The target is CutA, a divalent-cation tolerance protein from Alphaproteobacteria, possibly represented here by a single domain. Its site combines a helical surface, neighbouring strands and a loop. The binder is a nanobody, and both chains are numbered sequentially, without an antibody scheme.

Target: MSYFLVYVTTSSEYEATNIAEVVVKGRQAACANILGKSTSIYNWEGELKTETETVLLLKTTTEKLDPLIKRLKQIHSYECPCIIALGIQQGNADFLNWIAKEVS

Starting nanobody: QVQLQESGGGLVQAGGSLRLSCAGSGRISSAGAMAWFRQAPGKEREFVSSITTRGDFTVYRDSVKGRFTIARDNAANAVYLQMNSLKPEDTAVYYCAAPRGSPPHYYWGQGTQVTVSS

Computed backbone of the complex, before any changes:
Amino acid sequence: MSYFLVYVTTSSEYEATNIAEVVVKGRQAACANILGKSTSIYNWEGELKTETETVLLLKTTTEKLDPLIKRLKQIHSYECPCIIALGIQQGNADFLNWIAKEVS
Amino acid sequence: QVQLQESGGGLVQAGGSLRLSCAGSGRISSAGAMAWFRQAPGKEREFVSSITTRGDFTVYRDSVKGRFTIARDNAANAVYLQMNSLKPEDTAVYYCAAPRGSPPHYYWGQGTQVTVSS
């Protein structure tokens, strides 16, 4: 059983909260952490931009990763959202087992 | 290129209602969400509400939840914001937004003024 931390950026804390509720209730993710205000720096159409976003972290299993990404794309406000999965190499086994149980 | 035109703003007494409309022209993406933002004088533009372009998921700012309703007219390439139980703090220029790639970029309308008197 493999586990994933899924990193998502959203336009606001309201979006992050609503997305989190959907995917946790739908058992595509076991839980969510909403990290408040973050600063995004990037180039857009030849200009350096600085914008405020909200970081959303989700925890899930291999079996639920593809359904989670699909659901995130469906409900996200961006045309091309940042949704990135990072494999969890190790962790507290009891917590990892809890993740698997909650998305089963 | 997408162009957006808001209408329906105006002056209303506290407790009243207004319905904002946003008509879009051009090719609006089938992915992402159309949204309403607002900006009061001297404040940053802030999120109000959004609806996915498919119409199946909505988000509201906490302070407007239960009072405002966003809706999409699939046939007319339009989005609406029904604003009930208006309060003086809702006074702002309201902007319609359509998705424009990533990161958080939008096509923006010119805005419509909403003024709520006490």

All structures and effects on binding here are computed, and none is measured in a laboratory. Each step changes binder residues in the current lead, the best design so far.

## Step 1

Problem: In CDR1, Ser29 hydrogen-bonds to target Glu79, and Gly32 grazes that loop. If built, would Ser29→Trp/Gly32→Ser beat the starting design?

Solution: Probably not; it is predicted to fall short. Neither new residue holds a contact, and binder Ala33 loses its backbone bond to target Ser77. Added bulk may displace CDR1.

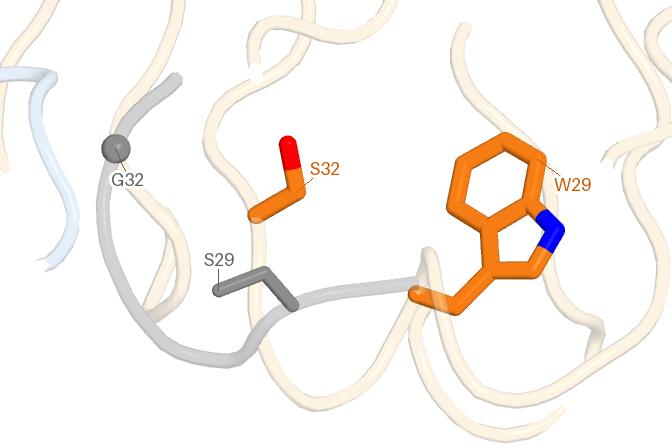
Ser29→Trp/Gly32→Ser, with no target residue near enough to draw; close-ups show old side chains gray, new ones orange and target residues blue. Dashes in these pictures mark polar contacts in a single prediction; the text follows the consensus of the predictions, so the two can differ.

## Step 2

Problem: In CDR3, Ser102 brushes target Trp44 and Cys80, while Pro103 rests on Tyr42. How does Ser102→Gly/Pro103→Arg compare with the current lead?

Solution: Its predicted affinity is about the same, and the lead stays. Arg103 adds a salt bridge to target Glu53 and packing on Trp44, but binder Arg100 leaves Trp44, perhaps cancelling the gain.

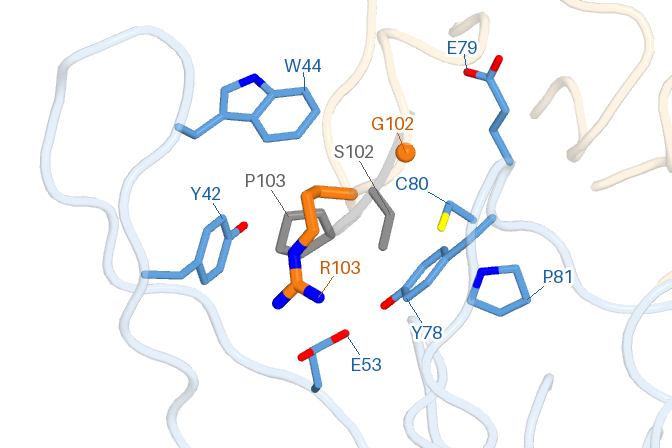
Ser102→Gly/Pro103→Arg beside target Tyr42, Trp44 and Glu53.

## Step 3

Problem: Ser102 makes only light contact, while Pro104 packs against target Tyr42, Glu53 and Tyr78. Does Ser102→Phe/Pro104→Val gain or lose affinity?

Solution: It loses predicted affinity. Phe102 reaches target Cys80, and Val104 keeps Tyr78 and bonds to Tyr42 through its backbone. However, CDR1 releases target Glu79, suggesting a shifted fit.

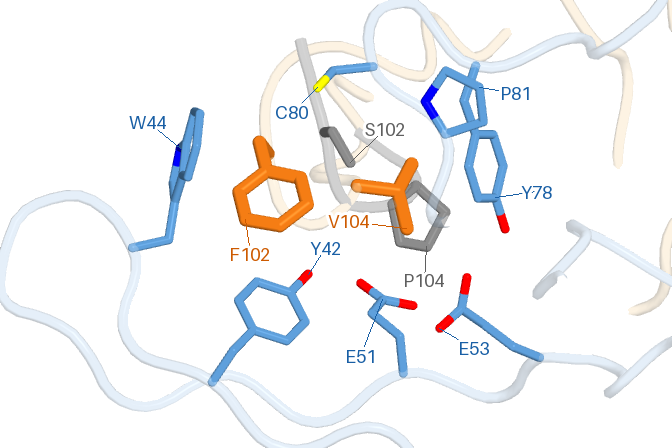
Ser102→Phe/Pro104→Val near target Tyr42, Tyr78 and Cys80.

## Step 4

Problem: Pro104 sits against target Tyr42, Glu53 and Tyr78. Does Pro104→Arg alone help or harm?

Solution: It harms predicted binding, although arginine keeps those partners and forms a salt bridge with Glu53. Both replacements tried here remove proline's ring, which may hold CDR3 in shape.

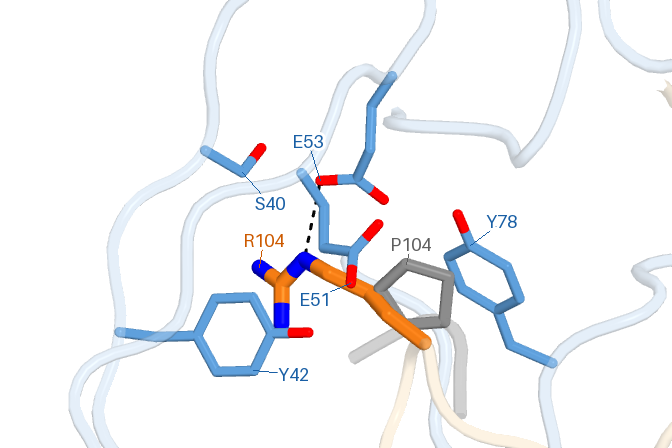
Pro104→Arg among target Tyr42, Glu53 and Tyr78.

## Step 5

Problem: Ala31 in CDR1 leans on target Glu79, and Pro99 in CDR3 skims Ser77 and Glu79. Does Ala31→Thr/Pro99→Leu do anything to binding?

Solution: Yes, it is predicted to weaken it. Both new residues make only glancing contact, and binder Ala33 loses its backbone bond to target Ser77. Either change could be responsible.

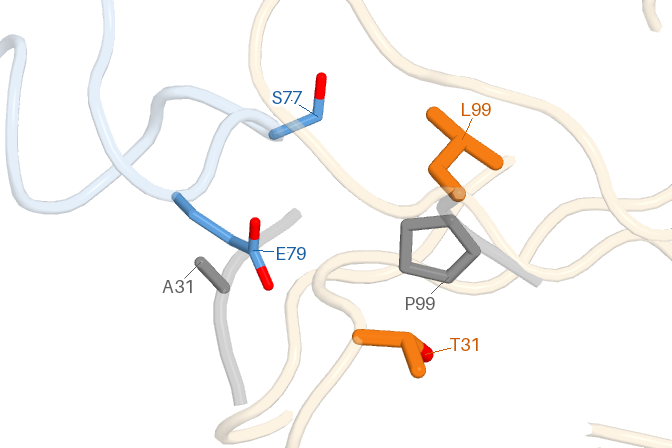
Ala31→Thr/Pro99→Leu near target Ser77 and Glu79.

## Step 6

Problem: In CDR1, Ser29 bonds to target Glu79, and Ala33 bonds to and packs against Ser77. Would Ser29→Leu/Ala33→Gly beat the current lead?

Solution: Probably not; it is predicted to fall far short. Leu29 finds no partner, Gly33 keeps only the backbone bond, and binder Gly101 stops bonding to target Glu79. The grip on this loop apparently loosens.

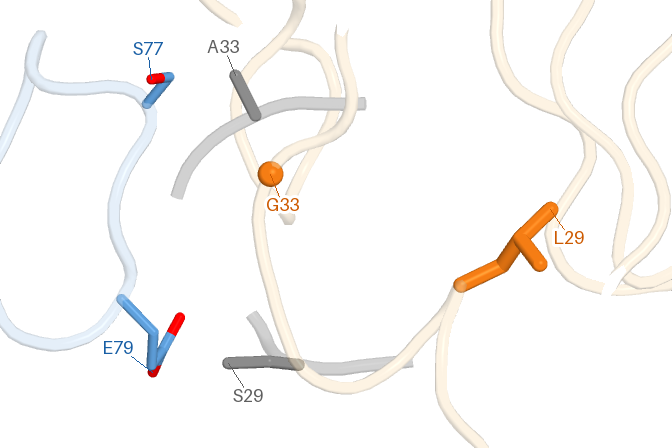
Ser29→Leu/Ala33→Gly beside target Ser77 and Glu79.

## Step 7

Problem: Arg54 in CDR2 grazes target Gln74, as Ser102 does Trp44 and Cys80. How does Arg54→Gly/Ser102→Asn compare?

Solution: Predicted binding is far weaker. The model cannot place this binder reliably, so contacts offer no explanation.

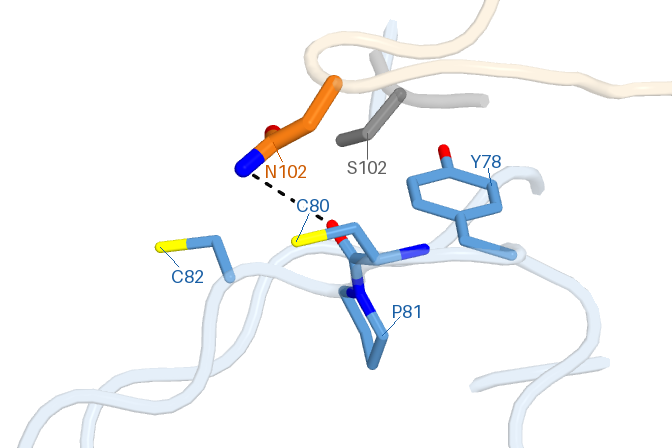
Ser102→Asn near target Tyr78, Cys80 and Pro81.

## Step 8

Problem: In CDR3, Pro103 touches target Tyr42, while His105 bonds to Tyr42 and packs against it, Trp44 and Lys49. Does Pro103→His/His105→Asn gain or lose affinity?

Solution: It gains predicted affinity and becomes the current lead. Both residues stay on Tyr42, Asn105 preserving the hydrogen bond, and binder Gly101 gains a backbone-to-backbone bond with target Glu79. Together they may seat CDR3 better.

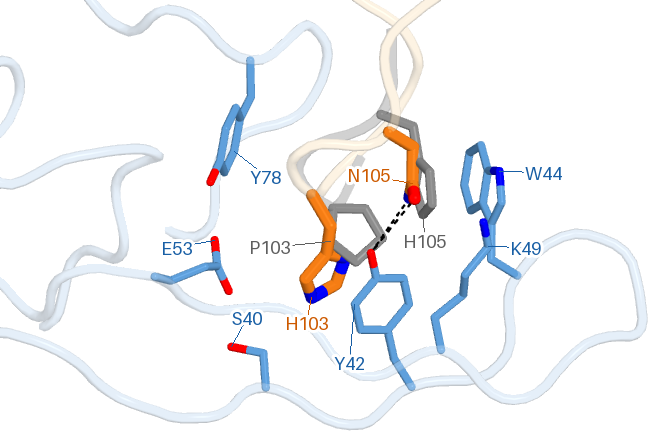
Pro103→His/His105→Asn beside target Tyr42, Trp44 and Lys49.

## Step 9

Problem: Ala33 holds target Ser77, and Phe57 in CDR2 covers helical Asn18, Ile19, Val22 and Ile75. Does Ala33→Ser/Phe57→Trp help or harm?

Solution: It harms predicted binding. Ser33 keeps alanine's contacts. Trp57 bonds to Asn18 but gives up Ile19, and binder Val59 leaves target Glu15. The larger ring may fit this mostly hydrophobic patch poorly.

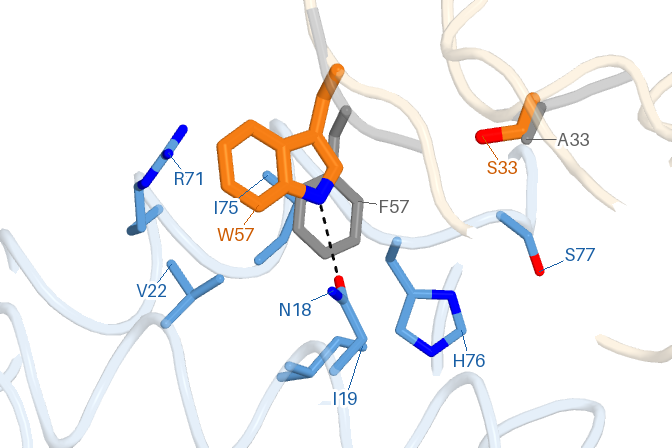
Ala33→Ser/Phe57→Trp against target Asn18, Val22, Ile75 and Ser77.

## Step 10

Problem: Pro99 only skims target Ser77 and Glu79. Does Pro99→Lys affect binding?

Solution: Yes, it is predicted to weaken it greatly. Lysine bonds to target Ser11 and Ser77 and pairs with Glu15, while CDR1 releases Glu79. Stripping water from a charged group may cost more than these bonds repay.

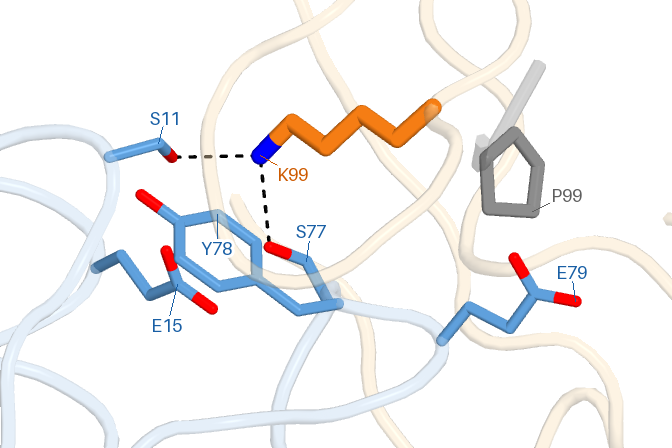
Pro99→Lys among target Ser11, Glu15, Ser77 and Tyr78.

## Step 11

Problem: Phe57 covers the target's helical patch, and Ser102 now packs on Cys80. Would Phe57→Tyr/Ser102→Arg beat the current lead?

Solution: Probably not; it is predicted to fall short. Arg102 keeps Cys80, and Tyr57 bonds to target Asn18's backbone. Yet contacts with target Ile19 and Glu15 disappear, as with tryptophan, hinting that this patch prefers a plain ring.

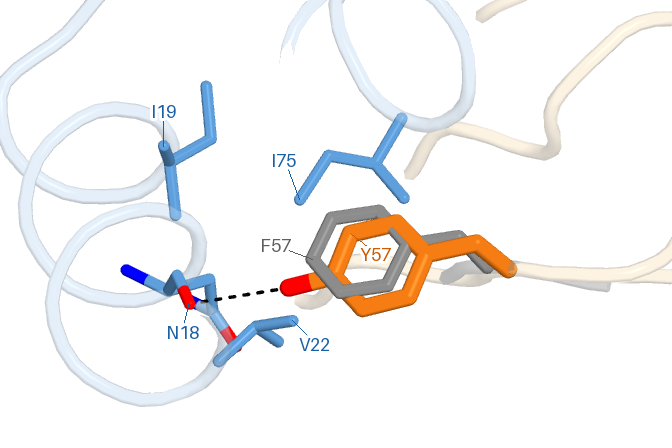
Phe57→Tyr against target Asn18, Ile19, Val22 and Ile75.

## Step 12

Problem: Thr58, at the end of CDR2, just brushes target Asn18. How does Thr58→Gly compare?

Solution: It falls far below the lead in predicted affinity. Unchanged contacts cannot explain this; glycine may loosen the backbone that positions binder Phe57 and Val59.

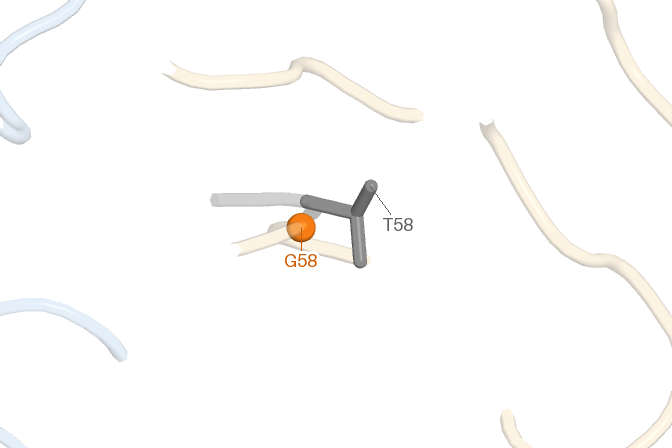
Thr58→Gly, with no target residue near enough to draw.

## Step 13

Problem: Neither Met34 in CDR1 nor Gly55 in CDR2 steadily touches the target. Does Met34→Ile/Gly55→Ser gain or lose affinity?

Solution: It gains predicted affinity and becomes the current lead. Ser55 bonds to target Gln74's backbone, a plausible benefit, though Ile34 could contribute indirectly. Binder Ser29 and Ala31 release target Glu79, so those contacts appear dispensable.

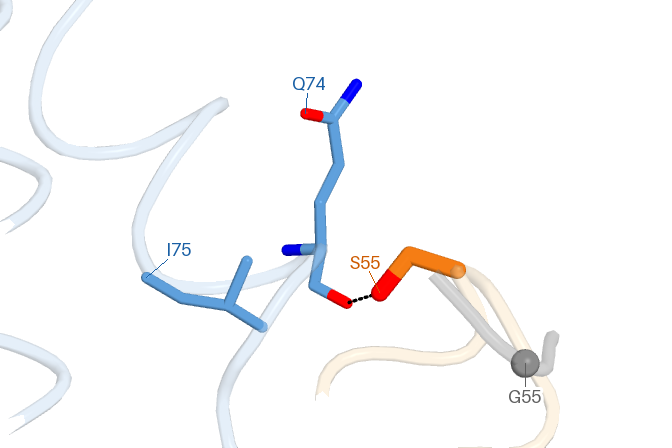
Gly55→Ser beside target Gln74 and Ile75.

## Step 14

Problem: Arg54 now bonds to the backbone of target Lys73 and His76, while Tyr106 in CDR3 grazes Ser11. Does Arg54→Asp/Tyr106→Leu help or harm?

Solution: It greatly harms predicted binding. Neither replacement holds a contact. Aspartate cannot donate hydrogen bonds to carbonyls at a helix end, a likely cost, though Leu106 may also matter.

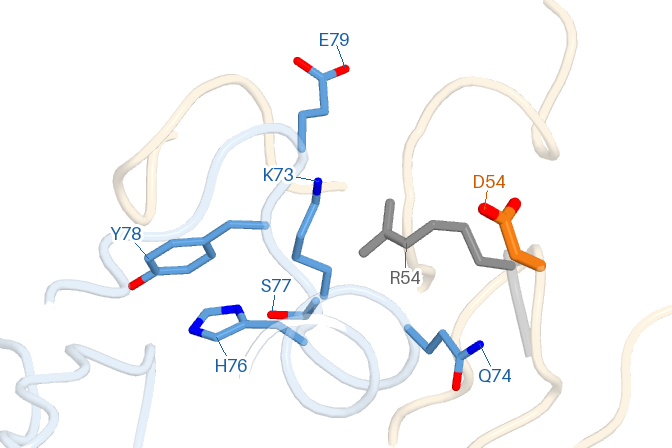
Arg54→Asp near target Lys73, Gln74 and His76.

## Step 15

Problem: His103 packs against target Tyr42. Does His103→Ile do anything to binding?

Solution: Yes, it is predicted to weaken it sharply. Isoleucine still meets Tyr42, but binder Gly101 loses a backbone bond to target Cys80. Branching close to the backbone may distort CDR3.

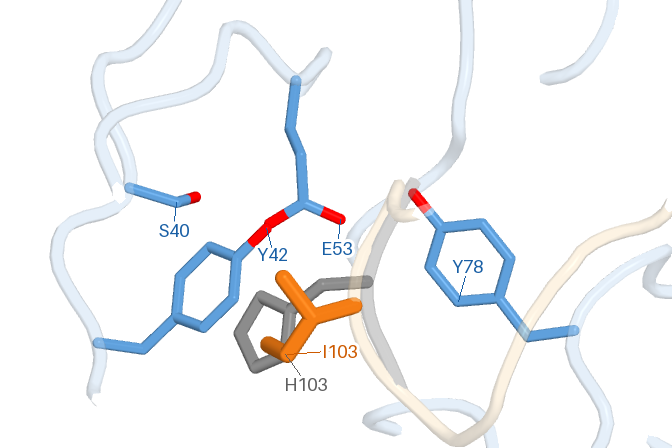
His103→Ile beside target Tyr42, Glu53 and Tyr78.

## Step 16

Problem: Phe57 still covers the helical patch, and Tyr106 grazes target Ser11. Would Phe57→Tyr/Tyr106→Phe beat the current lead?

Solution: Probably not; it is predicted to fall far short. Phe106 still grazes Ser11, but Tyr57 loses packing on target Asn18 and Ile19, and binder Val59 again leaves Glu15. That repetition implicates Tyr57 without isolating it.

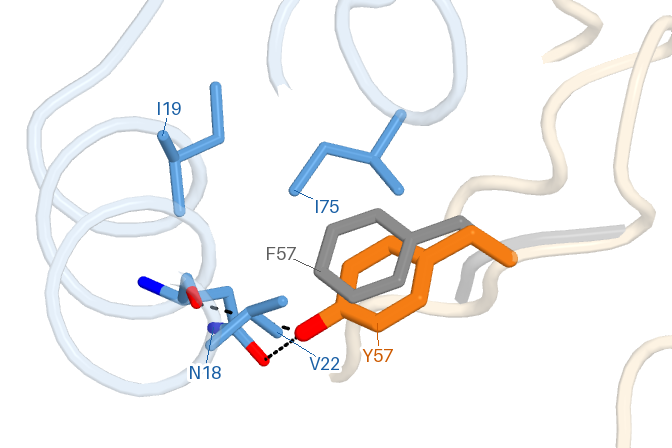
Phe57→Tyr near target Asn18, Ile19, Val22 and Ile75.

## Step 17

Problem: Pro99 lightly touches target Ser77, Tyr78 and Glu79. How does Pro99→Leu alone compare?

Solution: It is predicted to outperform the current lead and replaces it. Leucine packs on Ser77 and Tyr78, apparently filling space without lysine's charge, and binder Ala33 regains its backbone bond to Ser77. The loss in step 5 may therefore reflect Thr31 or that earlier background.

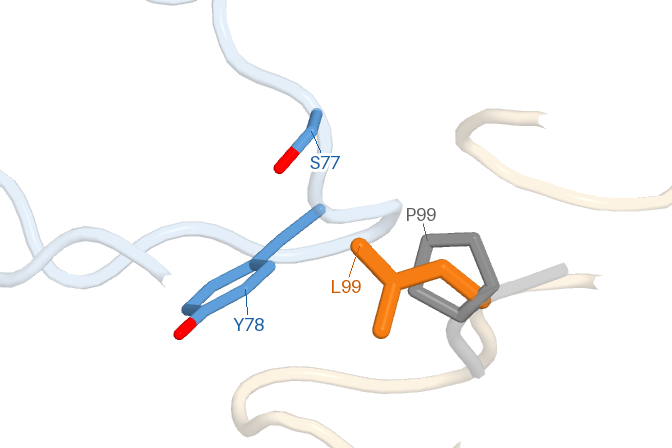
Pro99→Leu against target Ser77 and Tyr78.

## Step 18

Problem: Gly32 skims the target loop from Ser77 to Glu79, where Leu99 packs. Does Gly32→Asp/Leu99→Met gain or lose affinity?

Solution: It loses much predicted affinity. Met99 keeps leucine's partners, but Asp32 brings negative charge close to target Glu79, and binder Ala33's bond to Ser77 breaks. Repulsion is a likely contributor.

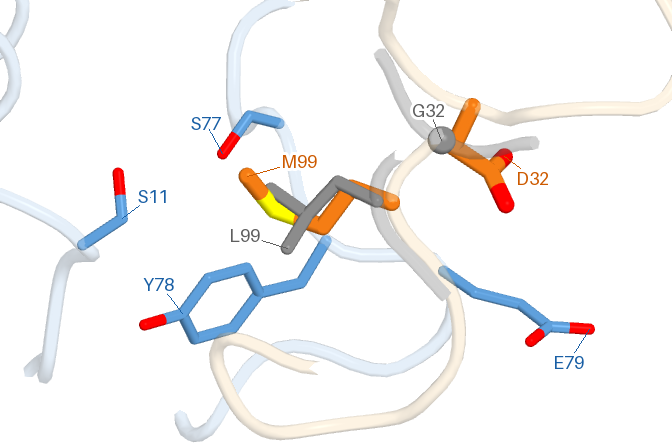
Gly32→Asp/Leu99→Met beside target Ser77, Tyr78 and Glu79.

## Step 19

Problem: Thr52 in CDR2 rests on target Ser77, while Asn105 bonds to Tyr42 and Lys49. Does Thr52→Ile/Asn105→Tyr help or harm?

Solution: It greatly harms predicted binding. Ile52 adds packing, but Tyr105 forfeits both hydrogen bonds, and contacts with target Tyr14, Glu15 and Asn18 thin out. The larger side chains may tilt the binder.

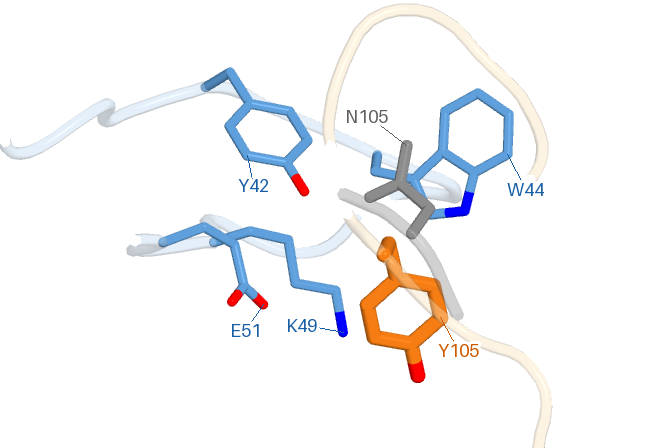
Asn105→Tyr near target Tyr42, Trp44 and Lys49.

## What this target wants

The best design comes from step 17 and carries Met34→Ile/Gly55→Ser/Pro99→Leu/Pro103→His/His105→Asn. Its interface is confidently modelled, and its predicted binding is far better than the starting design's.

Final nanobody: QVQLQESGGGLVQAGGSLRLSCAGSGRISSAGAIAWFRQAPGKEREFVSSITTRSDFTVYRDSVKGRFTIARDNAANAVYLQMNSLKPEDTAVYYCAALRGSHPNYYWGQGTQVTVSS

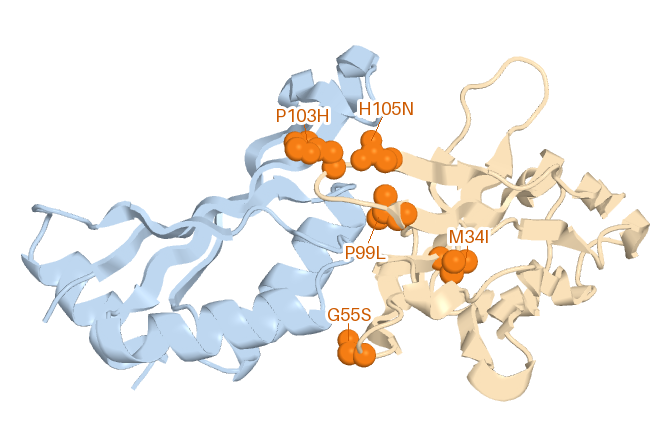
The final complex, target pale blue and binder pale orange, with changed side chains as orange spheres.

Along the target loop from Ser77 to Cys80, the predictions favor backbone bonds from small binder residues, Ala33 and Gly101, supported by hydrophobic Leu99 and by Arg100 pairing with Glu79. Around the target's Tyr42, they favor binder His103, rigid Pro104 and compact, hydrogen-bonding Asn105.

On the helices, they favor binder Phe57 against target Val22 and Ile75, with the donors Arg54 and Ser55 reaching the backbone of Lys73 and Gln74. Binder framework residues Phe47, Arg61 and Asp62 cover target Tyr14, though none was varied.

The predictions disfavor lysine at binder position 99, isoleucine at 103, arginine at 104 and glycine at 58. Less certainly, because the changes came in pairs, they disfavor aspartate at 32 or 54 and larger or more polar rings at 57. An added salt bridge is no guarantee of gain here; preserving loop shape and backbone bonds appears to matter more.